The target was a bacterial 8-oxo-dGTP diphosphatase.

Target sequence: MIDVTCAVIVQDSKVFICRRNPEKSLGGFWEFPGGKVEAGESYRECLARELKEELGMEVVVKQHILSVEHEYSDISVKLIAFECDVLTFHGPMNDHDLCDWRSVEDLHKLKLAPADIPIVEALSDRLLLG

Starting binder sequence: QSKNKLYLTEVELEDESGGFRVAAKTESPPTVRLVRNGDGKLYVYFRILDKNGELAYISREIPSDVTILSVRTTRIQ

Predicted starting complex, target first:
């Protein structure tokens, strides 16, 4: 099982979401951006590094939101999600062909990576229930 | 910290071909959810609070067009 971090970024009631390059594994699926944890780094260090490498994005990594264990056909993934605030965003986009800001309602309509689906459910619960 | 509790949750499902089950082992009784993704596939999620009080999910892909027949959670440890 591999550990993967990802970022949940909300601005003006819109959520940042990215589509994987079509020629890559899970190409065309939408996901919360992040990456695999490497030896010797914390989850928070991993997330900051991956966002800078993938998107030229600098963030403040805030609180942990949730984890998801998902079994793909050949590998199990533990996805660890953190809330983030964006400091700068310059690109280039290295692993994604599209990024967008969507309302939580619209996220349900996307073809999401399976491990990322519970994040959208949790966001719906926070926004719709008081 | 955890009290070494372990629960088995079995979800009995039915599609056009008949019944089948999916299951998960968790450290607390889960809430079970079915979610249809934009890819047209269906996923079952076992949502718990873990030993640290944080949200945790276990997910399983399941065949499309199923109905939940029953959910049973049994403490096995």
């Amino acid at each position: 099982m591999i550990d993967v971090t990802c970022a949940v970024i909300v601005q003006d009631s819109k959520v940042f979401i990215c589509r994987r390059n079509p020629e890559k594994s899970l190409g065309g699926f939408w996901e919360f951006p992040g990456g695999k944890v490497e030896a010797g780094e914390s989850y928070r260090e991993c997330l900051a590094r991956e966002l800078k490498e993938e998107l030229g994005m600098e963030v403040v990594v805030k609180q942990h939101i949730l984890s998801v264990e998902h079994e793909y056909s050949d590998i199990s993934v533990k996805l660890i999600a953190f809330e983030c605030d964006v400091l700068t965003f310059h690109g280039p986009m290295n692993d994604h062909d599209l990024c967008d800001w969507r309302s939580v309602e619209d996220l349900h309509k996307l073809k999401l990576a399976p491990a990322d689906i519970p994040i959208v459910e949790a966001l719906s619960d926070r926004l719709l229930l008081g | 910290q955890s009290k070494n509790k372990l629960y088995l949750t079995e979800v009995e499902l039915e599609d056009e071909s008949g019944g089948f089950r999916v299951a998960a082992k968790t450290e607390s009784p889960p809430t079970v959810r079915l979610v249809r993704n934009g890819d047209g596939k269906l996923y079952v999620y076992f949502r718990i609070l873990d030993k640290n009080g944080e949200l945790a999910y276990i997910s399983r892909e399941i065949p499309s067009d199923v109905t939940i027949l029953s959910v049973r959670t049994t403490r096995i440890q």

All structures and binding outcomes here were predicted by computer rather than measured.

The first design combined four binder swaps, D39E/E54R/Y57M/I58L. D39 had rested against target K111, E54 had hydrogen-bonded to target H64, and I58 had grazed target E69. Y57 had lain against target L66, V68 and P118 while its backbone paired with S67 and E69. With these swaps, predicted engagement with the target was greatly impaired, and the start remained the running best. No reliable bound structure emerged. Losing the broad tyrosine ring was a plausible cause, but the four swaps could not be separated.

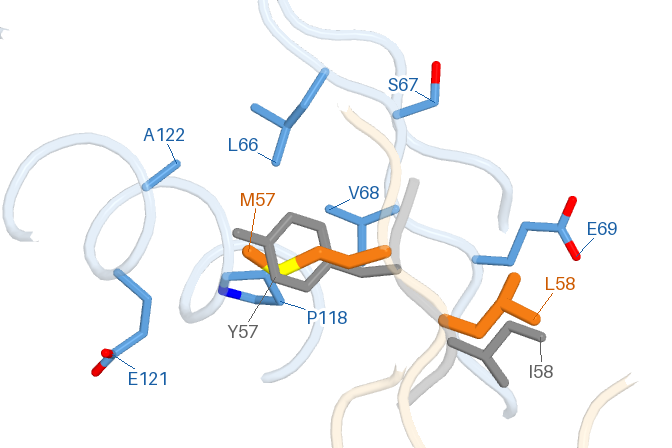
Y57M and I58L are shown near target L66, S67, V68, E69 and P118, with old side chains in gray, new ones in orange and target residues in blue. Each close-up shows one of several predicted models, with close polar atoms joined by dashes; only those that persist from model to model count as bonds in the text.

N37F replaced a binder asparagine that had hydrogen-bonded to the backbone of target L112 and nestled against L112 and I117. For predicted binding, the swap was very harmful. The binder could not be placed with confidence. A phenylalanine side chain cannot make that hydrogen bond, and its bulk may have added to the difficulty.

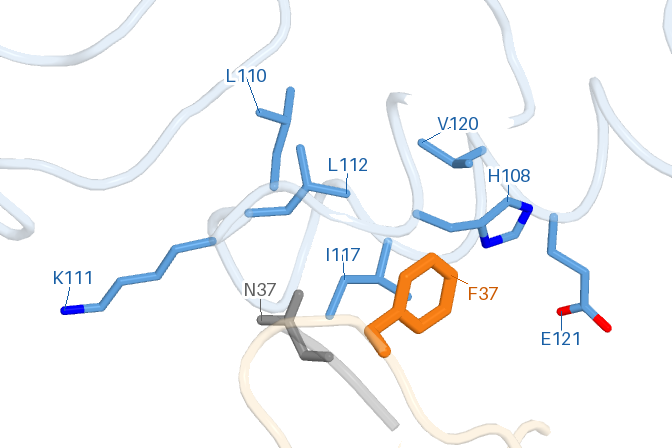
N37F is shown among target L110, K111, L112 and I117.

The next design carried R33L/G38W/Y43L/L55H. Binder R33 had formed a salt bridge with target E121, and Y43 had touched target H70, P114 and I117. G38 and L55 had made backbone hydrogen bonds to target L110 and S67, respectively. The computed call was that binding went sharply down. The complex had no dependable arrangement. A lost charge, a lost ring or a bulky replacement for a flexible loop glycine could each have contributed.

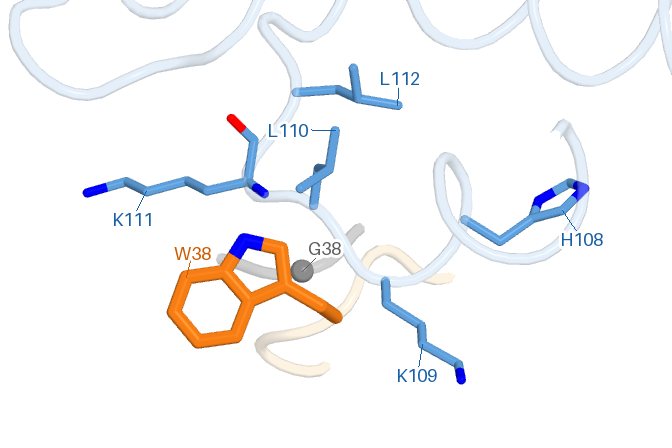
G38W is shown beside target residues H108 through L112.

R33K exchanged the binder arginine that paired with target E121 for another positive residue. Under this swap, modelled binding was better, and the design became the running best. K33 formed salt bridges with both E121 and D125, which sit one turn apart on a target helix. Reaching both acidic side chains probably accounted for the gain.

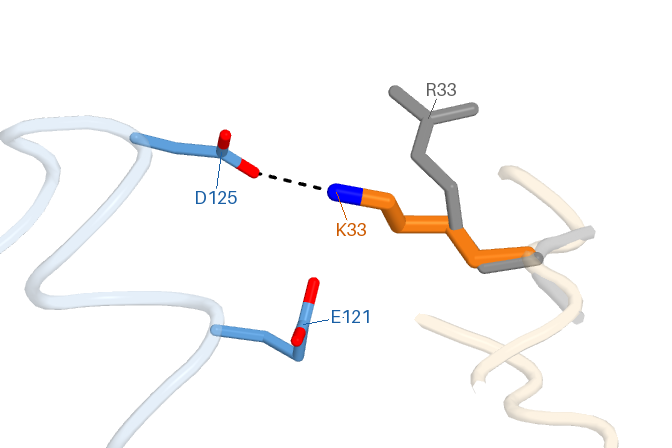
R33K is shown with target E121 and D125.

S59D altered the binder strand that ran alongside a target strand. The serine had paired with the backbone of target E69 and hydrogen-bonded to H70. Against the target, this variant was predicted to perform worse than the running best. D59 made no lasting contact, binder Y43 drew away from target H70, and binder E54 lost its hydrogen bond to target H64. A negative charge near target E69 may have unsettled the strand pairing.

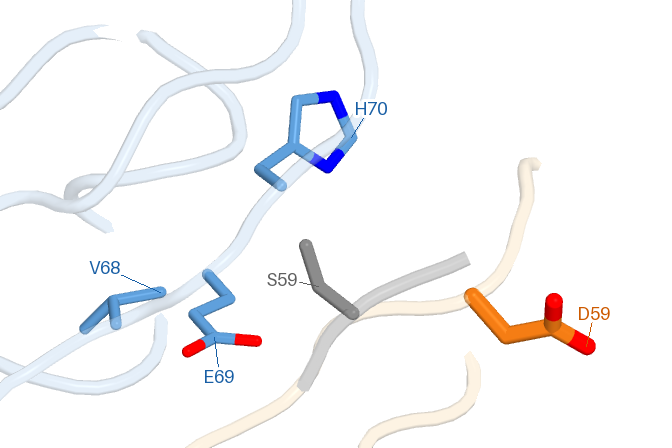
S59D is shown next to target V68, E69 and H70.

E54D/A56L/I58T/R60W changed four positions on the same binder strand. E54 had hydrogen-bonded to target H64, while A56, I58 and R60 had only brushed target S67, E69 and E71, respectively. Once the binder took on these swaps, its expected engagement was impaired. D54 and W60 found no stable partners, and L56 and T58 merely skimmed the target strand. The shorter aspartate may have fallen short of H64, though no single swap could be blamed.

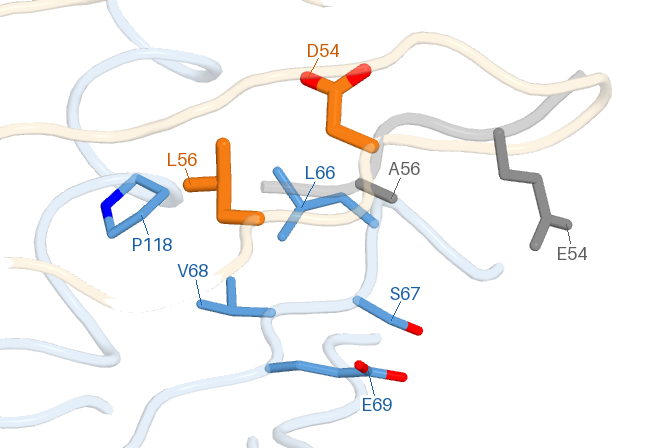
A56L and E54D are shown near target L66, S67, V68 and E69, with the old binder laid onto the new pose.

N37L put a similarly sized hydrophobic residue in place of the binder asparagine that bonded to the backbone of target L112. The swap was very harmful to computed binding, and no trustworthy pose was found. Because leucine is close to asparagine in size, the missing polar amide was a likelier explanation than bulk alone.

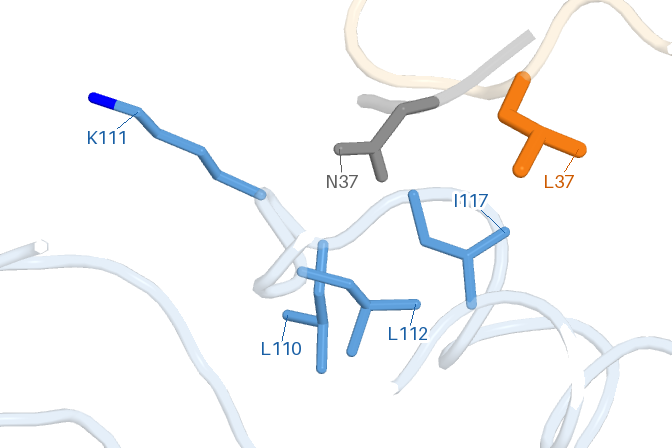
N37L is shown with target L110, K111, L112 and I117.

N37V set a smaller, branched side chain where the binder asparagine had met target L112 and I117. The prediction was that binding fell steeply. The binder's position was again uncertain. Large, medium and small hydrophobic residues had now fared alike, suggesting that nonpolar contact could not replace the hydrogen bond to the target backbone.

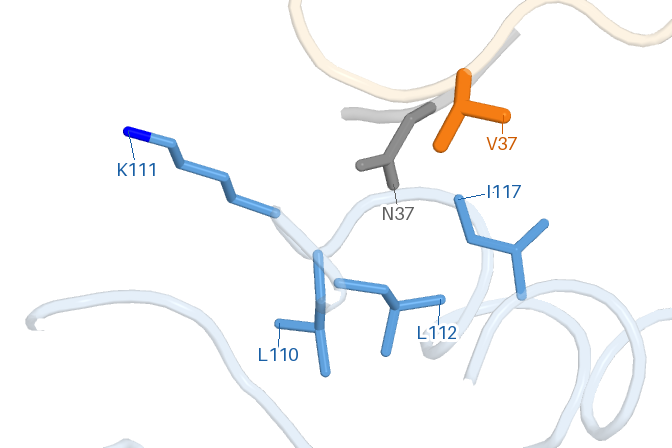
N37V is shown with target L110, K111, L112 and I117.

D39Q removed the charge from the binder loop residue that leaned on target K111 and lengthened its side chain. Under this swap, predicted binding was much worse. Q39 touched target F29 as well as K111, and binder S59 gained a hydrogen bond to the backbone of target E69. However, binder N37 lost its hydrogen bond and its contacts with target L112 and I117. The loop seemed to have shifted, gaining minor contacts at the expense of an important one.

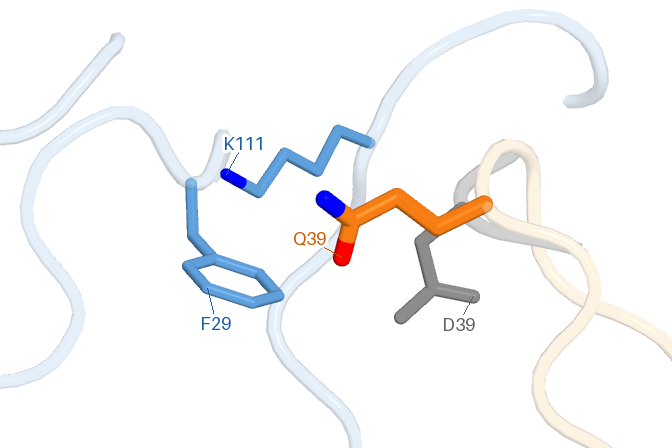
D39Q is shown beside target F29 and K111.

Y45L replaced a tyrosine on the binder's fourth strand, which had lain against target I117 and P118 and hydrogen-bonded to the backbone of P114. This variant was predicted to perform far better than the running best and took its place, carrying R33K along. L45 fitted against target P118 and E121. Binder Y57 traded target L66 for A122, S59 gained a backbone hydrogen bond with target E71, and R60 settled against that same glutamate. The smaller side chain probably let the binder sit more snugly on the helix and extend its strand pairing.

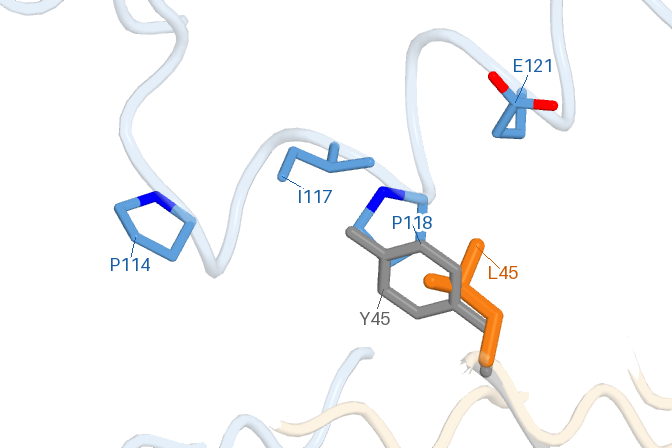
Y45L is shown against target P114, I117, P118 and E121.

The following design added N37I/D39Q/A56Q/R60H. Binder N37 had held target L112 and I117, D39 had touched target K111, A56 had grazed target S67, and R60 had formed a salt bridge with target E71. With these swaps, modelled engagement was severely impaired. I37 kept the nonpolar contacts without the hydrogen bond, while Q39 and H60 made no consistent contact. Backbone bonds from binder G38 to target L110, and from binder S59 to target H70 and E71, also disappeared. This agreed with the single swaps at binder positions 37 and 39, although each swap's share was unknown.

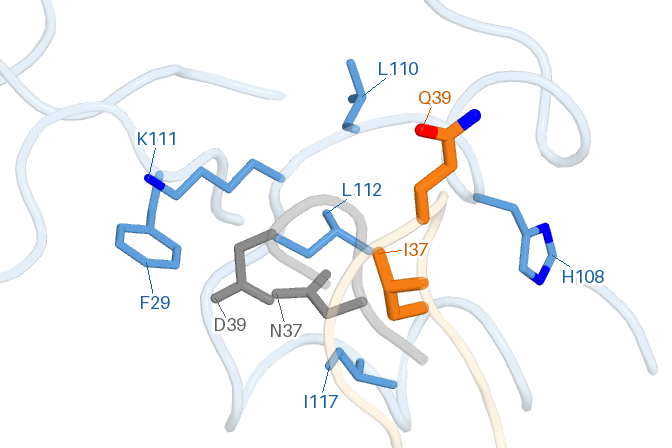
N37I and D39Q are shown near target F29, L110, K111, L112 and I117.

K33R/V44I/I48Y/V66A restored the binder's arginine and changed three residues that had no regular contact with the target. In the running best, K33 had bridged only to target E121. For predicted binding, the combination was beneficial, and all four swaps were carried forward. R33 reached both target E121 and D125, binder N37 gained contact with target K111, and the other three new residues stayed off the interface. As with R33K, the favored design bridged both acids, so that pairing may have mattered more than the choice of lysine or arginine. Indirect help from the other swaps was also possible.

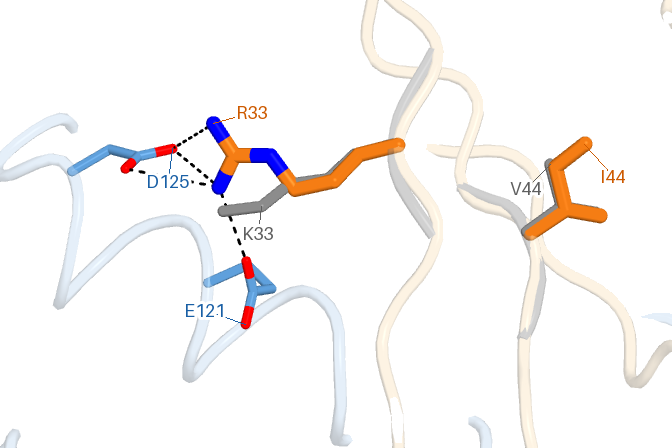
K33R and V44I are shown with target E121 and D125.

L45Y returned tyrosine to the position where the binder's leucine met target P118 and E121. The computed call was that binding dropped sharply. Y45 touched target I117 and P118, but binder V35 lost contact with target I117 and E121, and binder R33 lost its bridge to target D125. This reversal supported the idea that the large ring held neighboring binder residues away from the helix.

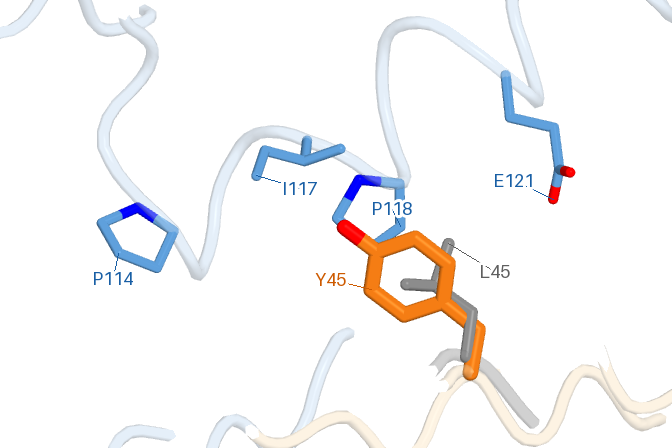
L45Y is shown against target P114, I117, P118 and E121.

L69K placed a charge on the binder's sixth strand, where the leucine had made no sustained contact with the target. Under this swap, expected binding was essentially unaffected, and the running best was retained. The lysine also stayed clear of the target, which likely explained the indifference.

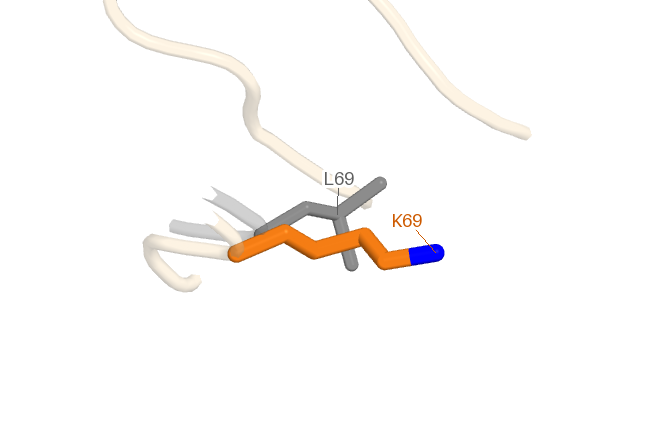
L69K is shown with no target residue close enough to draw.

L45R introduced a long, positive side chain in place of the binder leucine beside target P118 and E121. This variant was predicted to perform far worse than the running best. R45 formed a salt bridge with E121, but binder V35, N37 and Y57 lost their contacts with target E121, K111 and A122, respectively. Like tyrosine, arginine was probably too large here, and the new charge pair did not appear to make up for the looser fit.

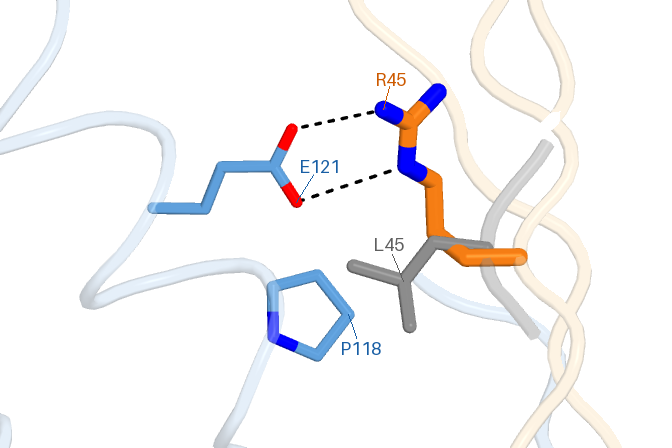
L45R is shown beside target P118 and E121.

T67K changed a threonine on the binder's sixth strand that had lain outside the interface. With this swap, predicted engagement was preserved at about the same level, and the swap was not kept. K67 found no target partner either, so it presumably had little influence on the interface.

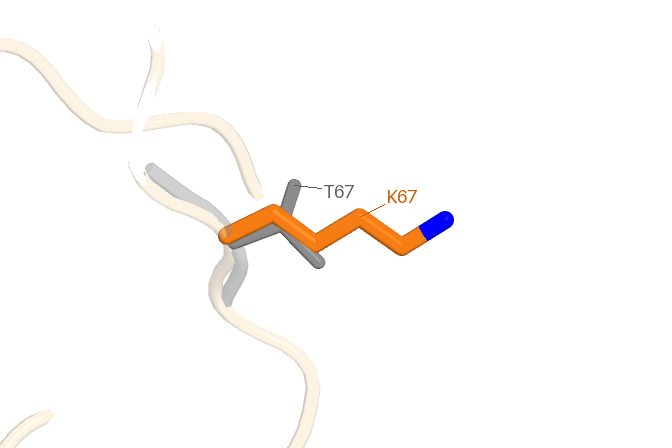
T67K is shown with no target residue near enough to appear.

E54S shortened the binder glutamate that had rested against target H64 and hydrogen-bonded to it. For modelled binding, the swap was largely inconsequential, and the running best stood. S54 only brushed H64, suggesting that this hydrogen bond contributed little. It also cast doubt on the loss of that bond as the reason for the earlier setbacks involving E54R and E54D.

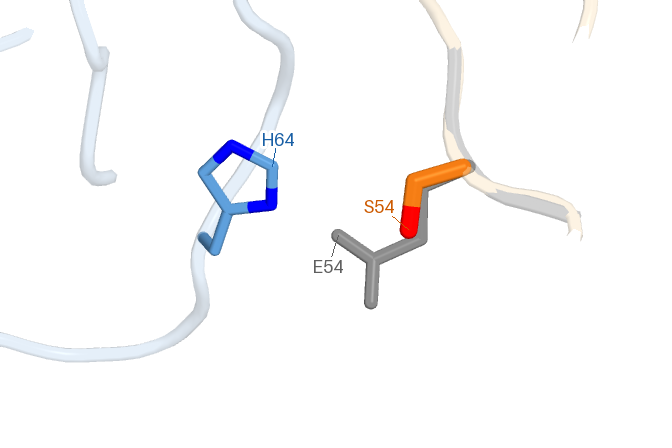
E54S is shown next to target H64.

The best design overall came from adding K33R/V44I/I48Y/V66A to the Y45L design. Since position 33 had returned to arginine, it differed from the start by V44I/Y45L/I48Y/V66A. Its predicted binding was far better than that of the start, and its interface was modelled with confidence.

Final binder sequence: QSKNKLYLTEVELEDESGGFRVAAKTESPPTVRLVRNGDGKLYILFRYLDKNGELAYISREIPSDATILSVRTTRIQ

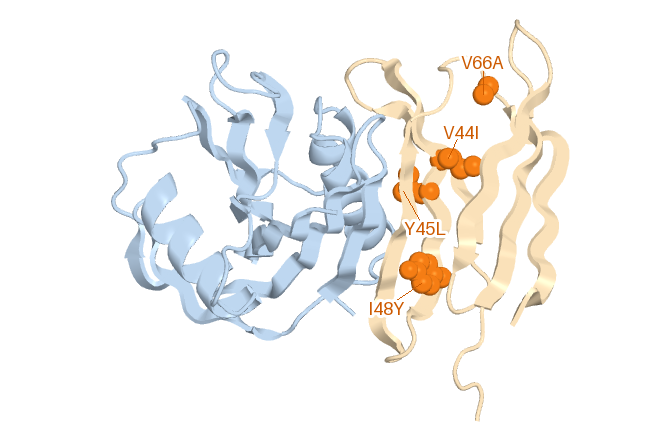
The whole final complex is shown with the target in pale blue, the binder in pale orange and the side chains that differ from the start as orange spheres.

Taken together, the predictions favored a binder that gripped a strand, a helix and a loop of this target. Along the strand, binder L55, Y57 and S59 paired their backbones with target S67, E69 and E71, with the Y57 ring covering target V68, P118 and A122. Small, neutral serine was preferred to aspartate at position 59.

At the helix, the clearest preference was for a compact hydrophobic leucine at binder position 45 over tyrosine or arginine. Binder V35 and Y43 lay against target I117, and binder R47 paired with target D125, though none was tested alone. A positive residue at position 33 appeared most useful when it reached both target E121 and D125.

At the loop, the predictions favored binder N37, bonded to the backbone of target L112 and followed by G38 and D39. They argued against hydrophobic residues at 37 and glutamine at 39, whereas binder positions 54, 67 and 69 tolerated the single swaps tried. Above all, they disfavored side chains that gained a contact of their own while costing their neighbors a close fit.